The target is a bacterial 2'-5' RNA ligase. Its site combines strands with neighbouring loops and helices, and presents aromatic, aliphatic and basic side chains.

Target sequence: MSTTLEQFAGAPQIKGIIAYNKNWYLLQVPATFHQMLVEQLENEGEIFKPNAHPHISVIKNEAPSRNQADWGTAFIGEEVSFQYNTVIKKENGLHFWIDCYSPRLCEMREHFGLTTLKKEGDEKNGSIYMVNFHMTIGRRKKPTKAQLRPQYRLSPQSHIDVETGMQHL

The starting design is a helical minibinder of 70 residues: QDLLEEYAGDDAKPDEVEEALDAIEDRQEALLAELEAQGLDSLEFSRRWVELSQSYEDEVKEEHESFRAQ

Predicted structure:
Amino acid sequence: MSTTLEQFAGAPQIKGIIAYNKNWYLLQVPATFHQMLVEQLENEGEIFKPNAHPHISVIKNEAPSRNQADWGTAFIGEEVSFQYNTVIKKENGLHFWIDCYSPRLCEMREHFGLTTLKKEGDEKNGSIYMVNFHMTIGRRKKPTKAQLRPQYRLSPQSHIDVETGMQHL
Amino acid sequence: QDLLEEYAGDDAKPDEVEEALDAIEDRQEALLAELEAQGLDSLEFSRRWVELSQSYEDEVKEEHESFRAQ
């Protein structure tokens, strides 16, 4: 049995700042925190291009169903804590990312009538979890032909895997 | 477009696309560093930061669309 709360119990916390532009609510993540993860990956020998603008998308490509008068003005500038999983994920073959958790970000989604209950095995396990978030660290680079042994030929096989770094396909 | 799939055999992008994406990252990193150097208060920095982030997202989308429209 696993839940979002159990997955992040005792996990480290970082603070970010809410920003908004053109129907995109995001949490700005400190550059120093992102750089720590970049250095970790570099020390492990990974080949990738770090993202220039580390962030957590809170609401992207979704429209509010409640409190529309607040859209684009509410919460901007608010400092928000999030917890993160220290295990860097890379299963989609395209990106490195970490899973993130923040009840406050969920509250912001709820303010606009957006879903906060689903995810990770809800359909499979019959469990209800709070939505978790993610921060993409960077884009994995294809190695030169002489470089990646057997994996350079593998494809994620999904047309949807371009959306974010968090879709495994 | 079909030839790209043959060349890559996978999801790999051509070297030209990879270089263009890397250049976008480098330019945006430099712009952000320049913004950080201005010493703005946190709210104004955040406002300027997200404008750069939107430009960054737009540039990446445009690069992918331009490549695909060959």

All structures and outcomes here are computed, and none has been checked by experiment. Each variant is made from the incumbent, the best design so far, and compared with it.

What does L21M/E25K do in the binder's second helix?

Prediction: The variant is expected to be a much weaker binder. Leu21 originally rests against target Arg139, while Glu25 meets target Lys49 and hydrogen-bonds to the Ala52 backbone. The variant has no reliable pose. Repulsion between lysines is plausible, but the two changes are not separated.

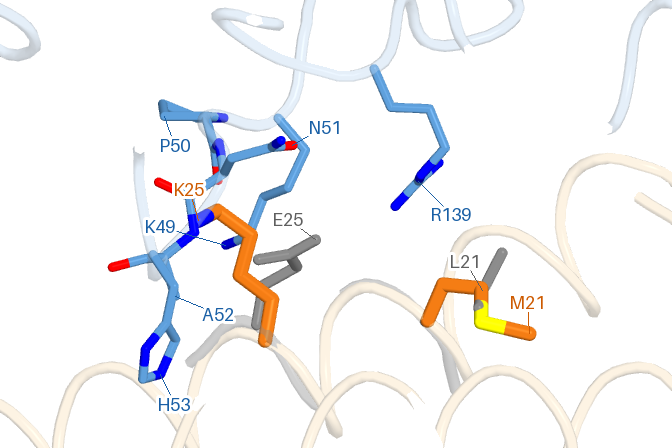
L21M/E25K is overlaid on the earlier pose near target Lys49, Ala52 and Arg139, with old side chains gray, new ones orange and target residues blue. Here and below, any dashes link polar atoms that lie close in one sampled model; the discussion ignores those that don't recur across predictions.

How does D26S/E51F, spanning the second and third helices, fare?

Prediction: The pair is predicted to weaken binding. In the incumbent, Asp26 forms a salt bridge with target Lys49, and Glu51 only grazes target Asn21. Serine cannot keep that charge pair, a possible cause, though the variant's placement is uncertain.

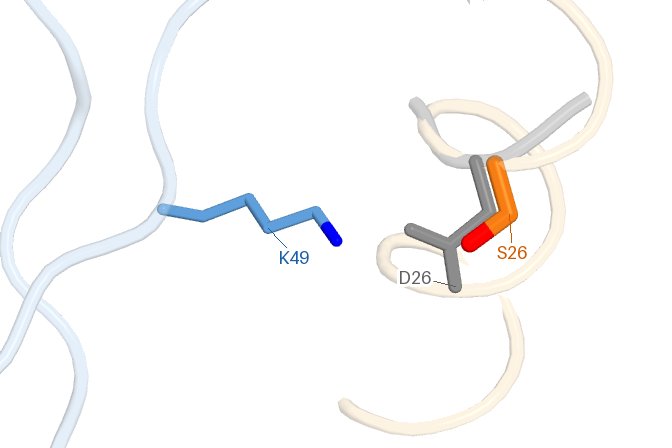
D26S is shown beside target Lys49.

What follows from P14Y, early in the second helix?

Prediction: This change is expected to enhance affinity, and it is carried forward. Pro14 has no lasting contact, whereas tyrosine lies against target Pro143. The pose shifts: binder Leu4 replaces Leu21 against target Arg139, and binder Glu18 leaves that arginine for Lys141 and the Lys142 backbone. Either the new packing or the removal of a helix-straining proline could contribute.

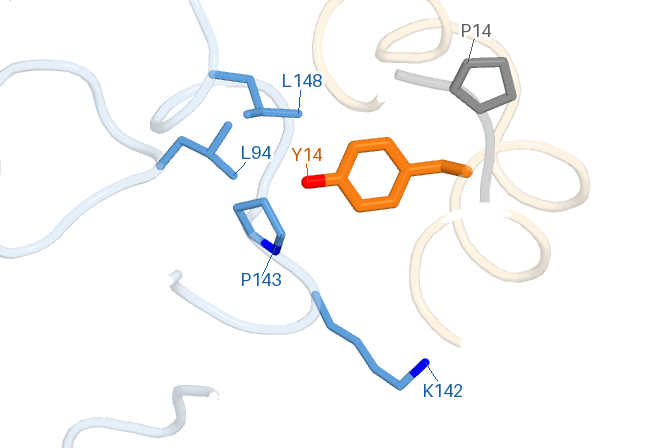
P14Y is shown with target Leu94, Lys142, Pro143 and Leu148.

What happens with D22V in the same helix?

Prediction: It is predicted to be severely damaging. Asp22 touches target Lys49 and forms salt bridges with Arg139 and Lys141. With valine, no dependable pose emerges, suggesting that this basic cluster needs a negatively charged partner.

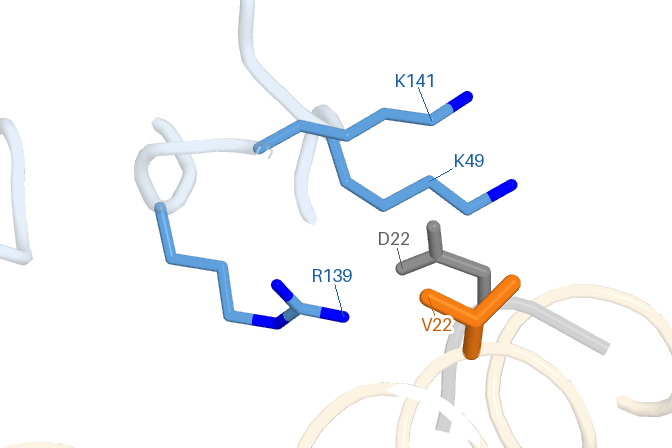
D22V appears among target Lys49, Arg139 and Lys141.

How does S53A, in the third helix, compare?

Prediction: The variant is expected to be a much stronger binder and becomes the incumbent. Ser53 only brushes target Trp24 and His53, while alanine settles against both, and binder Gln54 reaches target Asn21. A few contacts elsewhere lapse, but a small nonpolar group probably suits these rings better than a hydroxyl.

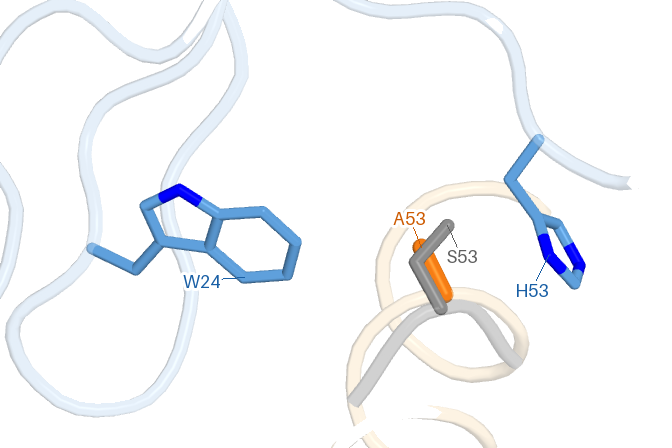
S53A is shown with target Trp24 and His53.

What does L32W do in the second helix?

Prediction: It is expected to reduce affinity. Leu32 skims target Ala52. Tryptophan reaches target Ala31, and packing grows elsewhere, but binder Asp58 loses its salt bridge to target Lys22. The bulky ring may disturb how the helices sit.

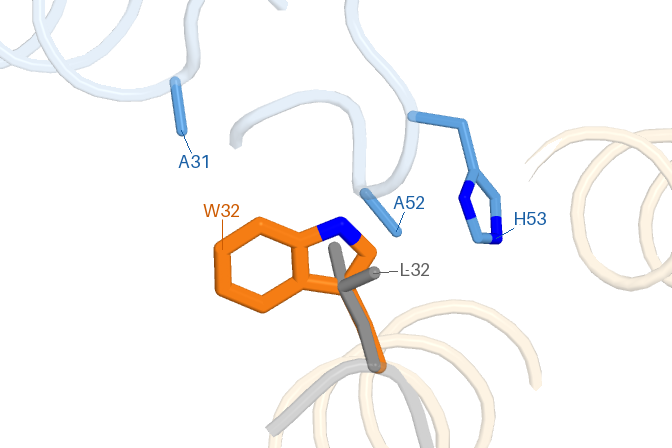
L32W appears near target Ala31, Ala52 and His53.

What is the effect of E18W/L31Q, both in the second helix?

Prediction: Together they are predicted to be very harmful. Trp18 trades a hydrogen bond to the target's Lys142 backbone for packing along Arg139, Arg140 and Lys141, while binder position 31 stays out of steady contact. Binder Asp22 loses its bridges to target Arg139 and Lys141, and binder Glu25 its backbone hydrogen bond. New salt bridges form but apparently cannot compensate.

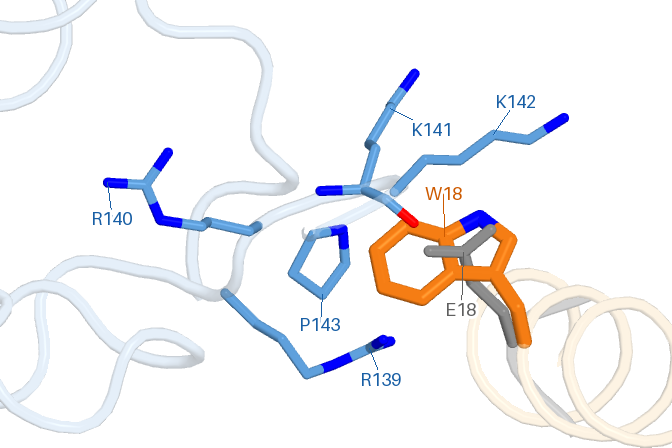
E18W is shown along target Arg139 through Pro143.

Where does Y14V/E51L stand?

Prediction: The pair is predicted to be tolerated, without gain. Val14 gives up target Pro143 and only skims Lys142, while binder position 51 still grazes target Asn21. The earlier benefit of tyrosine may therefore owe more to replacing proline than to its ring.

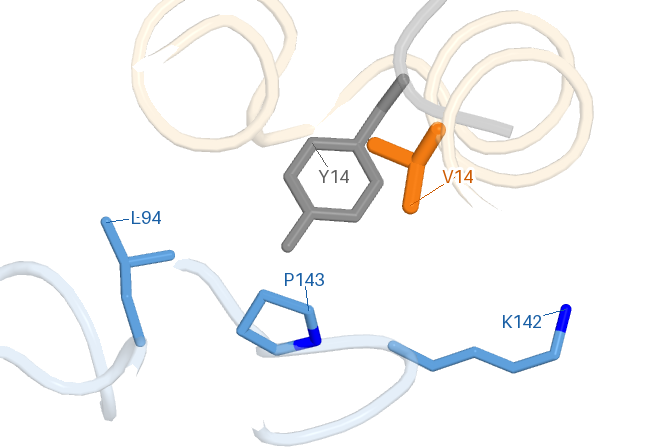
Y14V appears with target Leu94, Lys142 and Pro143.

What comes of W49N in the third helix?

Prediction: Affinity is expected to stay about level. Trp49 lies against target Gln28, His53 and Pro54, whereas asparagine scarcely reaches the first two. The contacts do not explain why losing this packing costs so little.

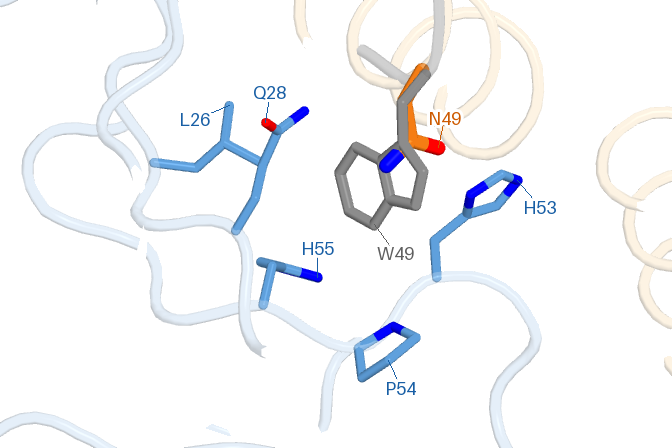
W49N is shown near target Gln28, His53 and Pro54.

How does E6K, in the first helix, fare?

Prediction: The charge reversal is predicted to be harmless. Neither side chain holds a contact with the target, which probably explains the indifference.

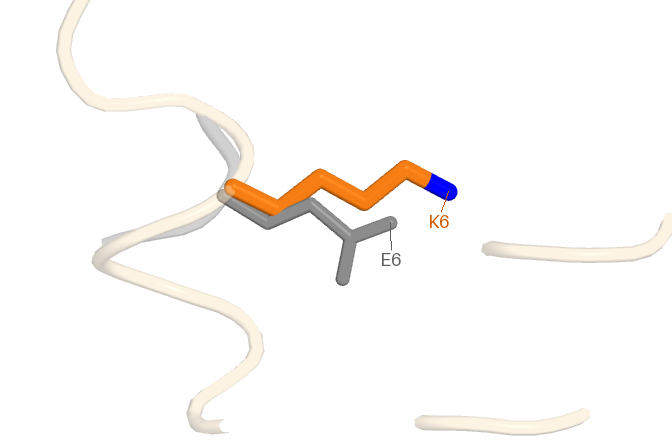
E6K is shown with no target residue close enough to draw.

What about D11T, near the start of the second helix?

Prediction: Binding is predicted to be essentially unchanged. Asp11 has no stable partner on the target, and threonine makes only glancing contact with target Lys145.

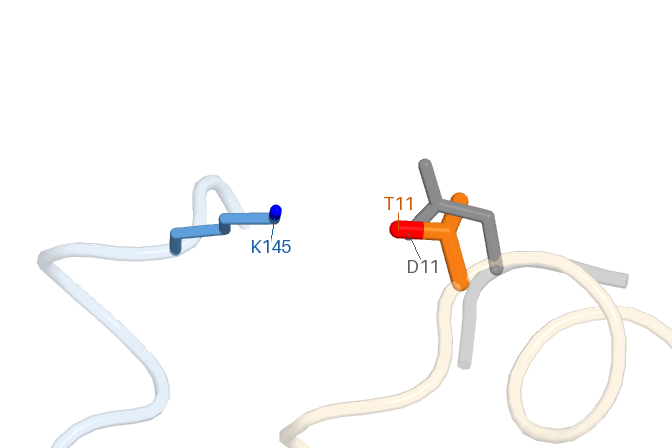
D11T appears beside target Lys145.

What does E29A/L32V do further along that helix?

Prediction: The pair is predicted to be advantageous, and both changes enter the incumbent. Ala29 eases off target Ala52, while Val32 lightly touches target Ala52 and His53. Binder Glu25 gains packing against target Asn51 and Ala52, as does binder Phe45 against target Gln28. Smaller side chains may let their neighbours settle closer, though neither change can be credited alone.

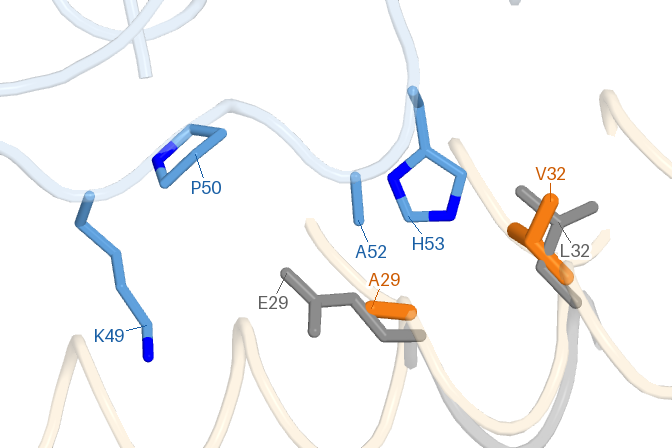
E29A/L32V is shown with target Lys49, Pro50, Ala52 and His53.

How does D26E/Y56E compare?

Prediction: This variant is expected to be a far weaker binder. Glu26 keeps the salt bridge to target Lys49, but Glu56, in the third helix, loses the tyrosine's contact with target His53. Binder Leu4 and Glu25 also lose packing. The missing ring seems the likelier cause, although it is not tested alone.

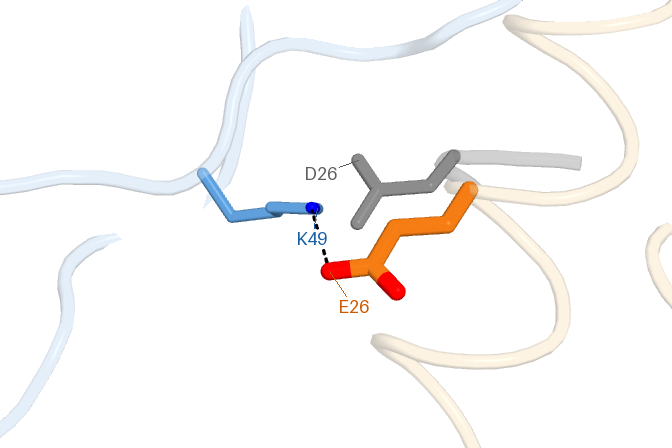
D26E appears beside target Lys49.

What follows from S42V in the third helix?

Prediction: The change is predicted to be neutral. Serine and valine both sit at the fringe of target Ile17, so the added nonpolar surface seems to find little use.

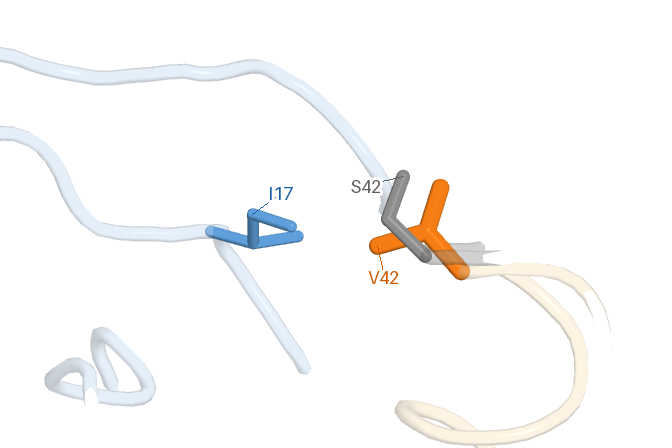
S42V is shown with target Ile17.

What happens with Q1I/E57I, at the amino terminus and in the third helix?

Prediction: These changes are predicted to weaken binding. Binder position 1 goes from grazing target Leu169 to resting on His95. Ile57 still meets target Trp24 but cannot form a salt bridge with Lys60. Binder Gln54 and Asp58 also lose target Asn21 and Lys22, respectively. The lost charge pairs plausibly outweigh the new packing.

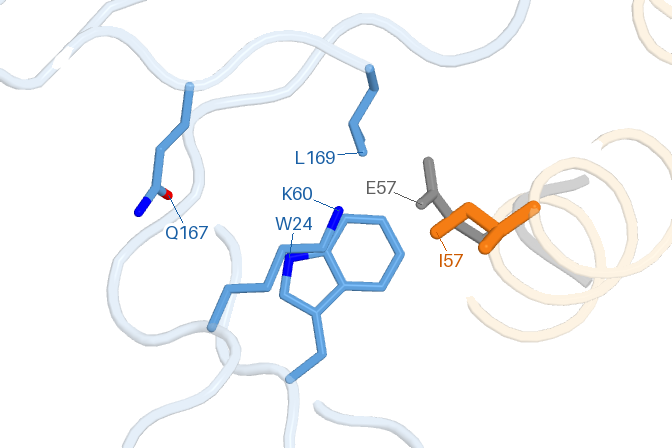
E57I appears with target Trp24, Lys60, Gln167 and Leu169.

What is the effect of E25M in the second helix?

Prediction: It is predicted to be tolerated. Methionine loses the hydrogen bond to the target's Ala52 backbone but preserves packing against Lys49, Asn51 and Ala52, suggesting that reach matters more here than negative charge.

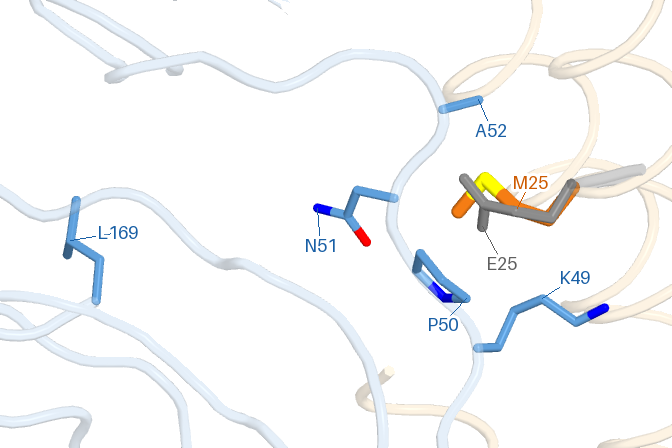
E25M is shown near target Lys49, Asn51 and Ala52.

Where does S46A, in the third helix, stand?

Prediction: Little difference in affinity is expected. Ser46 hydrogen-bonds to target Gln28, whereas alanine just brushes target Ile17, Ala19 and Gln28. That bond appears dispensable, perhaps because water can substitute.

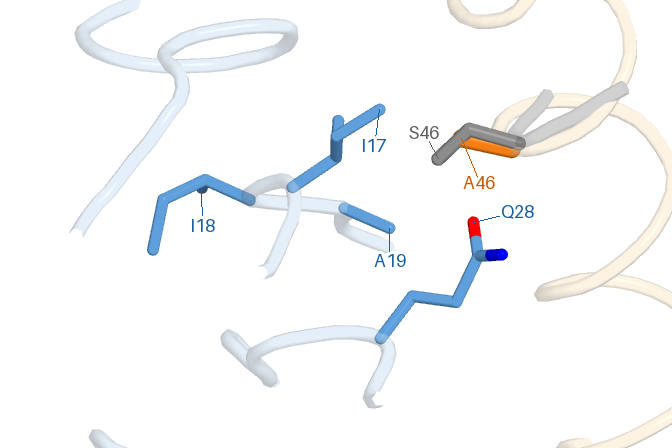
S46A appears with target Ile17, Ala19 and Gln28.

What does A53Q do in the same helix?

Prediction: It is predicted to be harmful. Glutamine still contacts target Trp24 and His53 and adds a hydrogen bond to the histidine. However, binder Trp49 loses target Pro54, and binder Val50 loses target Ala19 and Leu26. The longer side chain may prop the helix away.

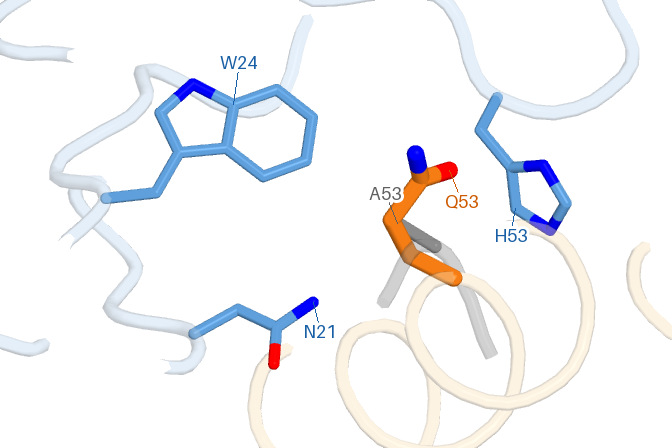
A53Q is shown with target Asn21, Trp24 and His53.

How does Q28H, in the binder's second helix, fare?

Prediction: The variant is expected to be an equally good binder, or nearly so. Like glutamine, histidine lies against target His53 and hydrogen-bonds to it, apparently filling the same role.

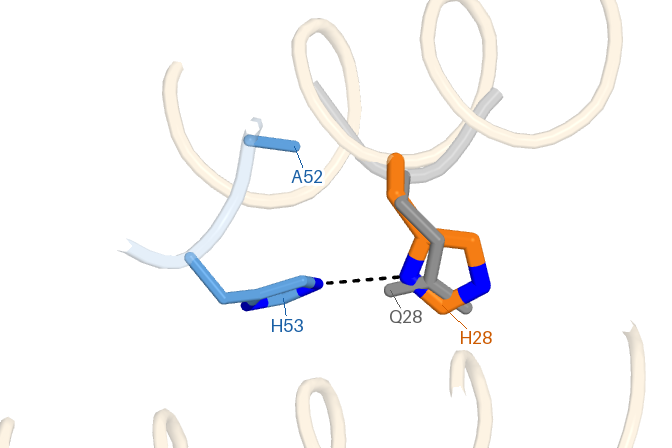
Q28H appears near target Ala52 and His53.

The best design overall carries P14Y/E29A/L32V/S53A and is expected to be a much stronger binder than the start, with a confidently modelled interface.

Final sequence: QDLLEEYAGDDAKYDEVEEALDAIEDRQAALVAELEAQGLDSLEFSRRWVELAQSYEDEVKEEHESFRAQ

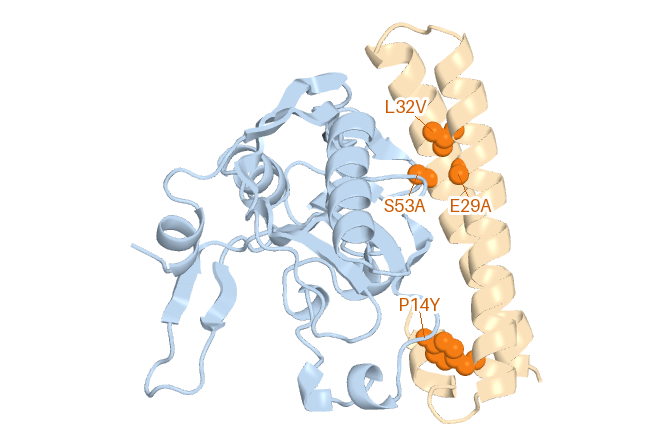
The final complex shows the target in pale blue and the binder in pale orange, with side chains that differ from the start as orange spheres.

The predictions favor a binder that meets this target's basic residues with acids. The clearest case is binder Asp22, between target Arg139 and Lys141. Paired changes also suggest keeping acids at binder positions 26 and 57, opposite target Lys49 and Lys60. Against target Trp24 and His53, they favor alanine at binder position 53 over serine or glutamine, probably supported by the ring of Tyr56. On the binder's second helix, they favor tyrosine over proline at 14, where valine may also serve, and small side chains at 29 and 32 together.

Binder positions 25, 28, 46 and 49 touch the target yet each accepts a substitute. The things to avoid are bulk at 32 or 53, removal of the charge at 22 and, less certainly, tryptophan at 18 or lysine at 25 beside the target's basic cluster.